# Substitutions in a nanobody against a cupin domain protein

The target was a cupin domain-containing protein from Verrucomicrobiota.

Target sequence: MNTLLSPTEPGHLSLLAPVATTTHGIVSRAVITTPALRLTLFHFAVGQELSEHTSKARAIVQILTGGCRFTVNGTAHELRAGDLLAMPPRAPHSVFATEAFSMLLTQITEPAATETAAPAATAAPSAR

Starting nanobody, numbered sequentially along the chain: QWQLVESGGGLVQAGGSLRLSCTASGFTVSESFNGWYRQTAGNEREWVAFIDEDGDTYYADSVKGRFTISRDNAKNTVYLQMNSLKPEDTAVYYCAAIVFTPLGGDQEILDYWGQGTPVTVSS

Computed backbone of the complex, before any changes:
Amino acid sequence: MNTLLSPTEPGHLSLLAPVATTTHGIVSRAVITTPALRLTLFHFAVGQELSEHTSKARAIVQILTGGCRFTVNGTAHELRAGDLLAMPPRAPHSVFATEAFSMLLTQITEPAATETAAPAATAAPSAR
Amino acid sequence: QWQLVESGGGLVQAGGSLRLSCTASGFTVSESFNGWYRQTAGNEREWVAFIDEDGDTYYADSVKGRFTISRDNAKNTVYLQMNSLKPEDTAVYYCAAIVFTPLGGDQEILDYWGQGTPVTVSS
């Protein structure tokens, strides 16, 4: 396990410390990984992009340095250091580095409880 | 060096089916995130379907239930089975891959695209 922080012991780090040389690509580093939670630090060189994709996890993006265009559900968000973007599970998203930037991605795997509209949902579970 | 090559596009009548193929060279599709995207003239490229490295599949609402993405690791190929085609599905279809390469304790991430295969669905 090569995460920057232990998932079972207290710890801290500076997310703004210079860590990786990102000259012309995208680099990621695991900060914490547990069955329910993943924190990943990303550095993008200017002009880099990740094509639109999705995942099952609920995600929160925090821009640490620089800026990007972050598109979610077809809506572009121009983000800068200090901005936070929340993405519900399965939201399609893409990222374009309008300048060199870094971000912290927090991914939460929510329990397999029924996500029916909670008060109206019957207790009958889906087998699928 | 790294290449994605799409094939299988063409002309089909509404209600018909097509199977698109995307063959990778230079990297292994089983170790990447793979997707299909489409673009109509004058519009932005839109995501259609995606398969992650665990084999989980995801679909845009407009194609859910009609399109199926799959992967054949032995052939290093990703497929898009398109059924019940509608004129609105007319577009150039692209495959793309998000590839993760180890870099010490880090990962380098690469985003690569094919050149596209046209699909026309006649009414």
């Amino acid at each position: 396990m090569n995460t920057l922080l232990s998932p079972t012991e207290p710890g801290h780090l500076s997310l703004l410390a210079p860590v990786a040389t990102t000259t012309h690509g995208i680099v990621s580093r695991a900060v914490i990984t547990t069955p329910a939670l993943r924190l990943t630090l990303f550095h993008f060189a200017v002009g880099q992009e990740l094509s639109e994709h999705t995942s099952k996890a609920r995600a929160i993006v925090q821009i640490l340095t620089g800026g990007c265009r972050f598109t979610v559900n077809g809506t572009a968000h121009e983000l800068r250091a200090g901005d936070l973007l929340a993405m519900p599970p399965r939201a399609p998203h893409s990222v374009f580095a309008t300048e060199a930037f870094s971000m912290l991605l927090t991914q939460i795997t929510e329990p397999a409880a029924t996500e029916t509209a909670a008060p109206a949902a019957t207790a009958a579970p889906s087998a699928r | 060096q790294w290449q994605l090559v799409e094939s299988g596009g063409g002309l089909v009548q509404a209600g018909g089916s097509l199977r698109l193929s995307c063959t990778a060279s230079g990297f292994t599709v089983s170790e990447s995130f793979n997707g299909w995207y489409r673009q109509t003239a004058g519009n932005e490229r839109e995501w259609v379907a995606f398969i992650d490295e665990d084999g989980d599949t995801y679909y845009a609402d407009s194609v859910k239930g009609r399109f199926t993405i799959s992967r054949d690791n032995a052939k290093n190929t990703v497929y898009l089975q398109m059924n019940s085609l509608k004129p609105e599905d007319t577009a150039v279809y692209y495959c793309a891959a998000i590839v993760f390469t180890p870099l010490g304790g880090d990962q380098e991430i690469l985003d690569y695209w094919g050149q596209g295969t046209p699909v026309t669905v006649s009414s």

All structures and effects of substitutions were inferred from a structure prediction model, and none was measured.

## I109Q

The I109Q candidate, altered in CDR3, was predicted to bind worse than the starting design and was set aside. The isoleucine had packed against target I26 and F42 while its backbone hydrogen-bonded to that of I26. A polar amide probably suited this hydrophobic patch poorly, but the model could not place the candidate reliably, so its contacts were unknown.

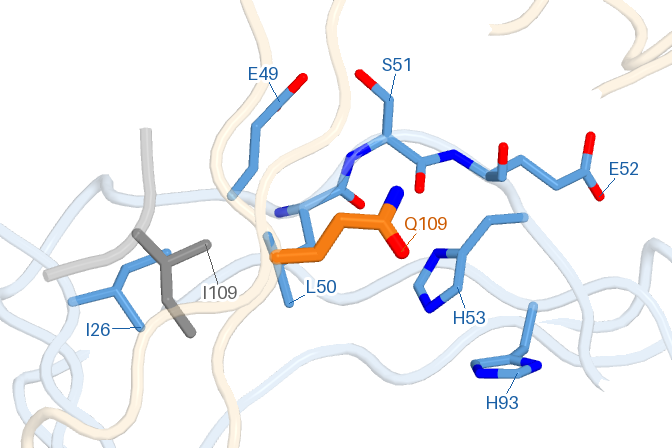
I109Q laid onto the earlier pose, with the old side chain gray, the new one orange, and target residues, including I26 and L50, blue. These views use one predicted model apiece and draw its polar contacts as dashes; a bond that most other predictions lack is treated as absent in the text.

## Y58D

With Y58D in CDR2, predicted affinity was far higher. The tyrosine had rested against target T54 and R90. Aspartate kept both contacts and added a hydrogen bond to T54 and a salt bridge with R90, suggesting that a carboxylate complemented this polar, positive site better than a ring did. Elsewhere, binder D52 gained a salt bridge with target K56, and binder D111 lost contact with target L50. This became the best design so far.

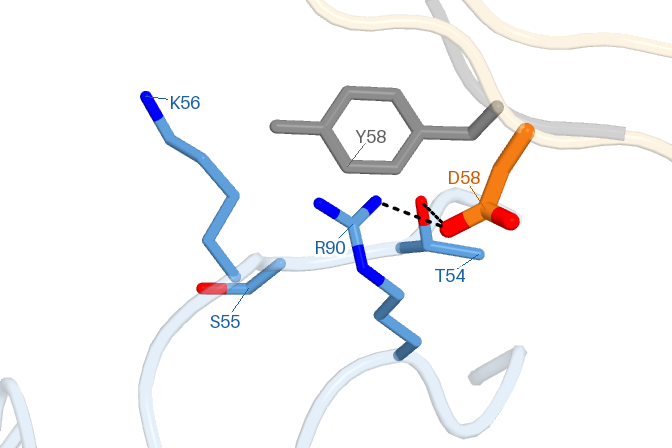
Y58D beside target T54, K56 and R90.

## D106R

Reversing a CDR3 charge with D106R left predicted binding about the same, and the substitution was not kept. Both residues packed against target V27 and R29. Arginine replaced the salt bridge to R29 with a close approach of positive charges, but also hydrogen-bonded to the backbone of target A20. Either that bond compensated or the salt bridge had contributed little.

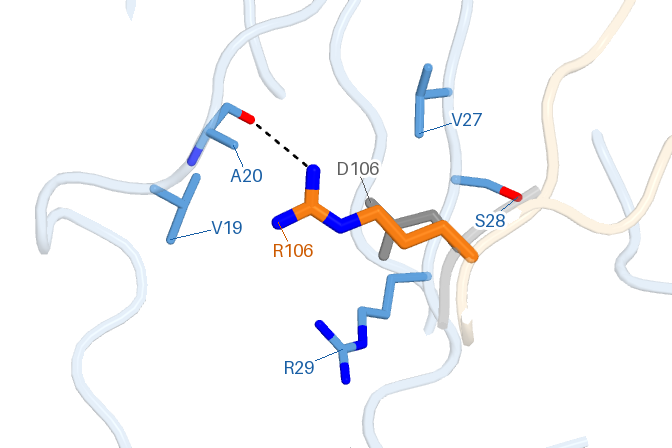
D106R with target A20, V27 and R29.

## F33Y, D56Y and E108I

The candidate combining F33Y, D56Y and E108I was predicted to bind better. In CDR1, Y33 packed against target H53, which phenylalanine had only grazed. In CDR2, Y56 gave up the aspartate's salt bridge with target R90, stayed against K56, and added packing with S55 and a hydrogen bond to T54. In CDR3, I108 lay against target G25 and V27, whereas glutamate had merely brushed I26.

Binder L110 and D111 also gained packing, while binder D52 and D54 lost salt bridges with target K56. Closer packing may have outweighed the lost charge pairs, although no single substitution could be credited. All three were carried forward.

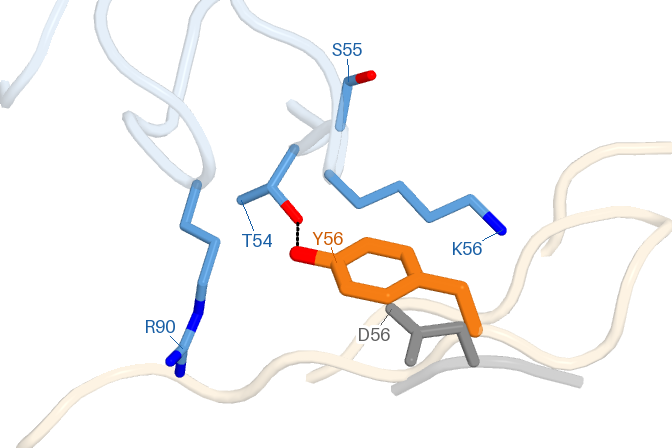
D56Y among target T54, S55, K56 and R90.

## F50L, D58F and I109T

Together, F50L, D58F and I109T lowered predicted affinity and were discarded. Binder F50 had contacted target H53, and leucine additionally reached E52, T54 and P92. Binder F58 touched target P92 but lacked the aspartate's bonds to T54 and R90. Binder T109 kept the backbone hydrogen bond to target I26 and packed there instead of against F42. The nanobody also shifted. Losing the salt bridge was a plausible cost, but the effects could not be separated.

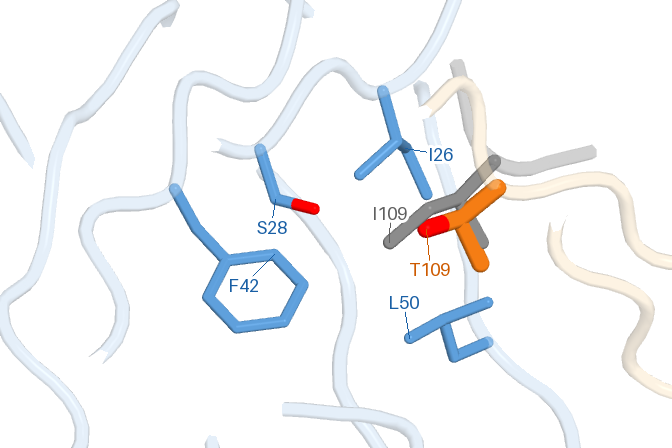
I109T near target I26, S28, F42 and L50.

## Q107F

Predicted binding was weaker with Q107F, so glutamine stayed. The backbone hydrogen bond to target S28 survived, and the ring gained contact with target M1. However, binder G105 lost its backbone hydrogen bond to target R29. The bulky ring may have disturbed the neighboring stretch of CDR3.

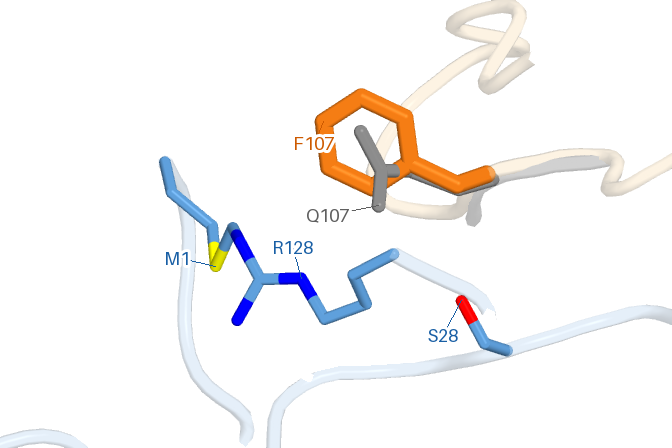
Q107F with target M1, S28 and R128.

## D106R with Y33, Y56 and I108 present

Applied to the updated best design so far, D106R left predicted affinity essentially unchanged and was not adopted. Arginine kept the contact with target V27 and put a positive charge beside R29 in place of a salt bridge. This time no bond to target A20 appeared, which favored the interpretation that the salt bridge from this position mattered little.

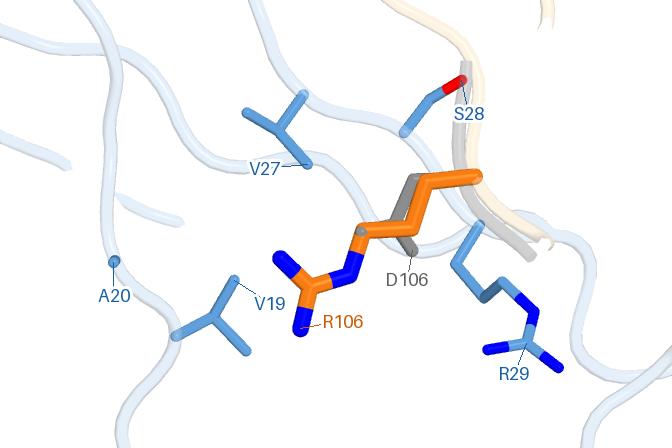
D106R alongside target V27, S28 and R29.

## Y33T, F50D and I108P

By the model, the candidate carrying Y33T, F50D and I108P was less likely to bind, and it was dropped. Both aromatic residues had packed against target H53. Binder T33 scarcely reached it, and binder D50 hydrogen-bonded to target T54 instead. Proline only skimmed target I26 and V27, where isoleucine had packed against G25 and V27. The pose moved, and binder G105 and L110 lost contacts too. Looser packing in either region could have contributed.

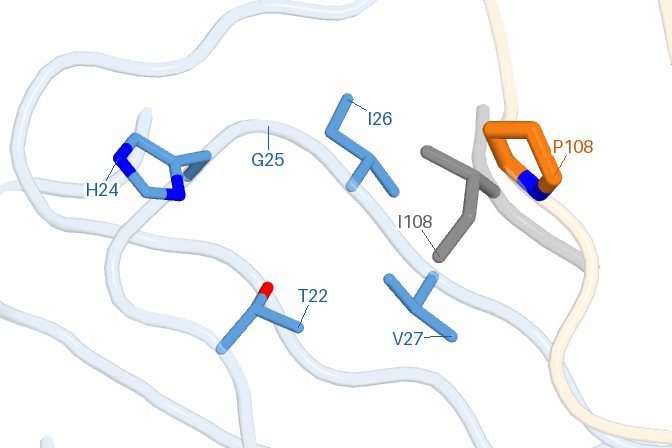
I108P beside target H24, G25, I26 and V27.

## F50L

On its own, F50L was predicted to bind worse, and phenylalanine was retained. Leucine still touched target H53 and added T54, while binder Y37 gained contact with target S51, so the contacts did not explain the decline. A flat aromatic ring may simply have fitted the histidine better than a branched side chain.

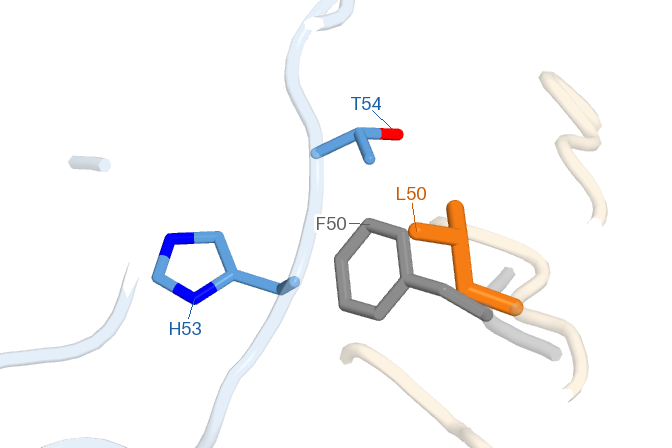
F50L next to target H53 and T54.

## G105D

Predicted binding was stronger with G105D in CDR3. Glycine had offered only a backbone hydrogen bond to target R29. Aspartate preserved it, formed a salt bridge with R29, packed against R29 and N2, and hydrogen-bonded to the backbone of N2. Binder D106 lost its own salt bridge with that arginine, so the benefit probably came from a better placed charge or from the added contacts. This became the best design so far.

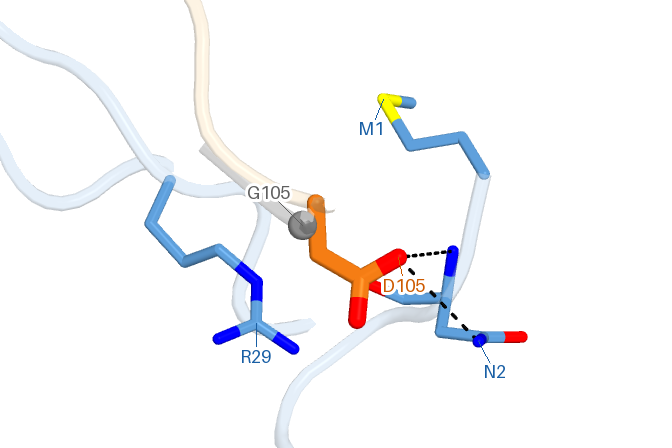
G105D with target M1, N2 and R29.

## Y33T

Y33T alone made predicted affinity far lower and was rejected. In the best design so far, the tyrosine packed against target H53 and R128 and hydrogen-bonded to the backbone of A127. Threonine made no lasting contact, and binder D105 lost its hydrogen bond to target N2. Although threonine also carries a hydroxyl, it apparently lacked the necessary reach and ring surface.

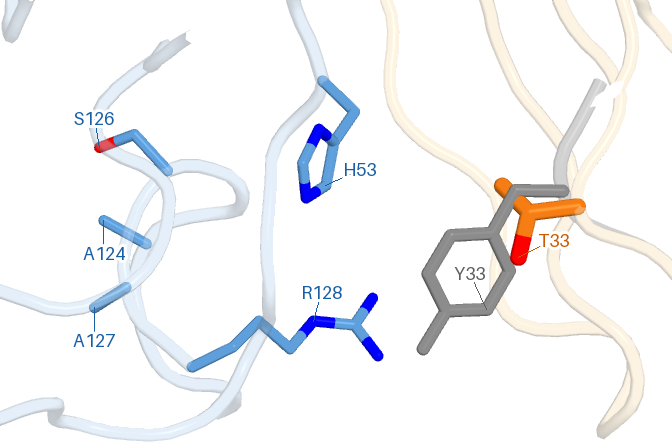
Y33T near target H53, A127 and R128.

## D58I

The D58I candidate was predicted to bind far worse, so aspartate remained. Isoleucine still packed against target T54 but could form neither the hydrogen bond to it nor the salt bridge with R90. Binder W47, Y56 and D105 also lost interactions. A new salt bridge between binder D54 and target K56 evidently did not compensate.

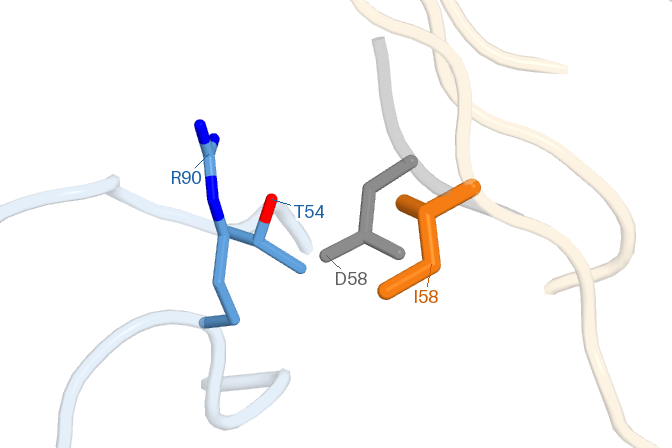
D58I beside target T54 and R90.

## E53F

E53F in CDR2 made no appreciable difference to predicted binding and was not carried forward. Glutamate had touched target P125, near the end of the chain, whereas phenylalanine found no consistent partner. That peripheral contact appeared dispensable.

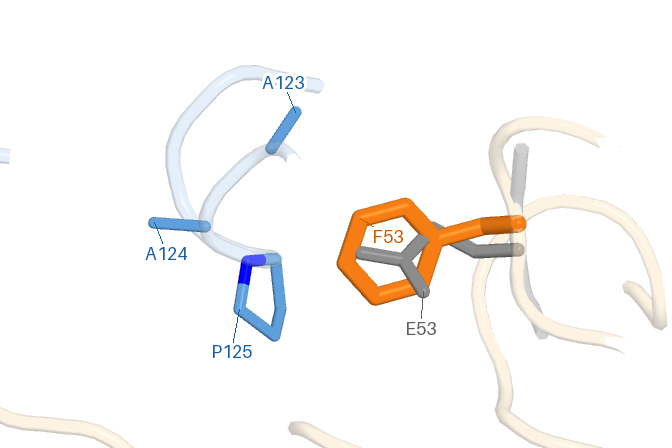
E53F with target A123, A124 and P125.

## Y56E

Predicted affinity fell with Y56E, and tyrosine was kept. It had packed against target K56 and R90 and hydrogen-bonded to R90. Glutamate formed a salt bridge with K56 but no longer engaged R90. Binder Y33 also lost contact with target H53, and binder D105 its hydrogen bond to target N2. Even beside basic residues, a broad, hydrogen-bonding ring seemed more useful here than a negative charge.

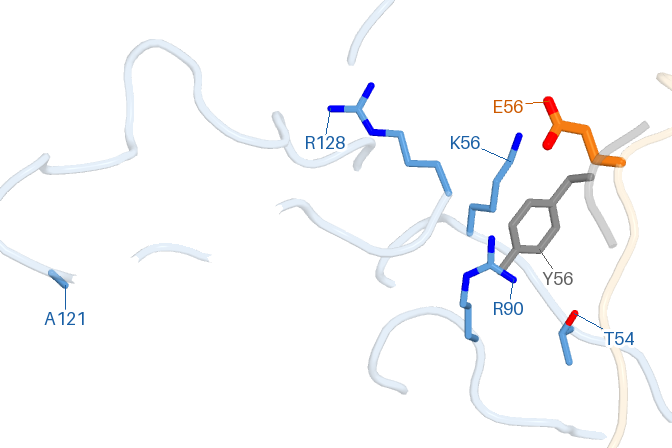
Y56E among target T54, K56 and R90.

## D58L

D58L made the nanobody far less likely to bind, by the model, and was discarded. Leucine packed against target T54 and R90 without the aspartate's hydrogen bond or salt bridge. The pose shifted, and binder D105 lost contact with target N2. As with isoleucine and the original tyrosine, packing alone appeared a poor replacement for the carboxylate's polar bonds.

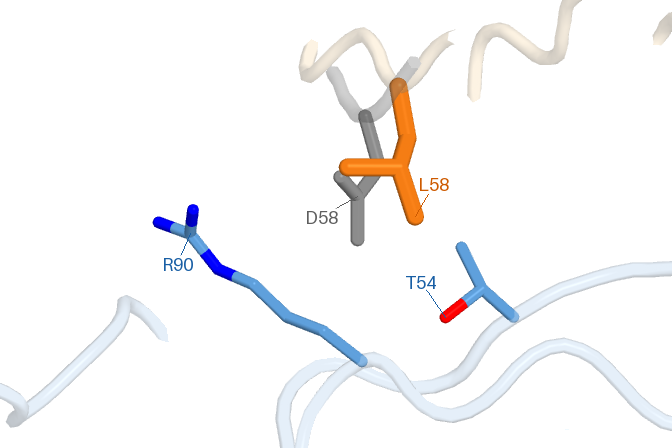
D58L next to target T54 and R90.

## D54N

With D54N, predicted affinity held about level, and the best design so far was unchanged. Aspartate had rested against target T122, while asparagine had no persistent contact. Binder D54 formed no salt bridge with the target in this design, which may explain why its charge was expendable.

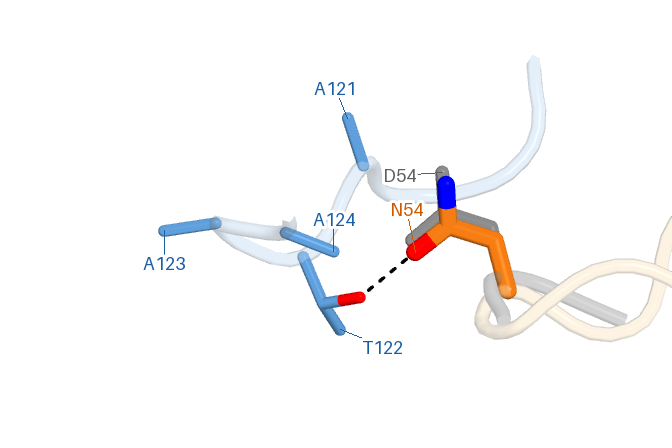
D54N near target A121, T122, A123 and A124.

## D52E, D105Y and Q107L

Predicted binding was far weaker when D52E, D105Y and Q107L were combined, and none was kept. Binder position 52 made only glancing contacts before and after, and L107 preserved the backbone hydrogen bond to target S28. Binder Y105 still touched target N2 but lost the hydrogen bond there and every interaction with R29. The nanobody moved, and its Y33 and I108 came away from target H53. The losses at position 105 were a likely contributor, though that substitution was not tested alone.

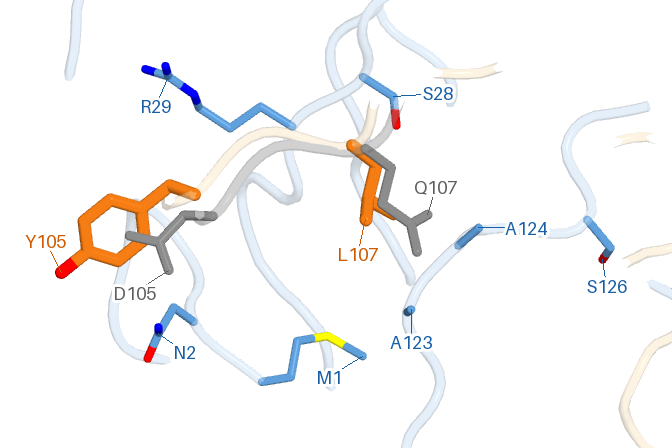
D105Y and Q107L with target N2, S28 and R29.

## The resulting design

The best design overall carried F33Y, D56Y, Y58D, G105D and E108I. It was predicted to bind far better than the starting nanobody, with moderate confidence in the modelled interface.

Final sequence: QWQLVESGGGLVQAGGSLRLSCTASGFTVSESYNGWYRQTAGNEREWVAFIDEDGYTDYADSVKGRFTISRDNAKNTVYLQMNSLKPEDTAVYYCAAIVFTPLGDDQIILDYWGQGTPVTVSS

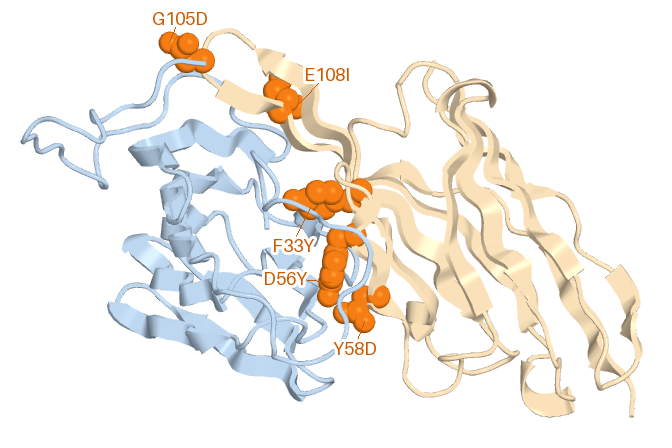
The final complex, with the target pale blue, the binder pale orange, and side chains that differ from the start as orange spheres.

## What the predictions favored

The predictions favored aspartates placed against the target's arginines: binder D58 at target T54 and R90, and binder D105 at target R29 and N2. Placement seemed to matter more than overall charge, since replacing the acids at binder positions 53, 54 and 106 changed little.

Aromatic side chains were preferred at binder positions 33 and 50, against target H53, and tyrosine at position 56, against target K56 and R90. In CDR3, the backbones of Q107 and I109 paired with target S28 and I26, with a hydrophobic side chain favored at 109 beside target F42. Binder Y37, W47, I98, D111 and W113 contacted the target stretch from L50 to T54, but were never varied.

The changes to avoid, by the model, were hydrophobic residues at binder position 58, loss of the rings at 33, 50 or 56, phenylalanine at 107, and a polar residue such as glutamine at 109.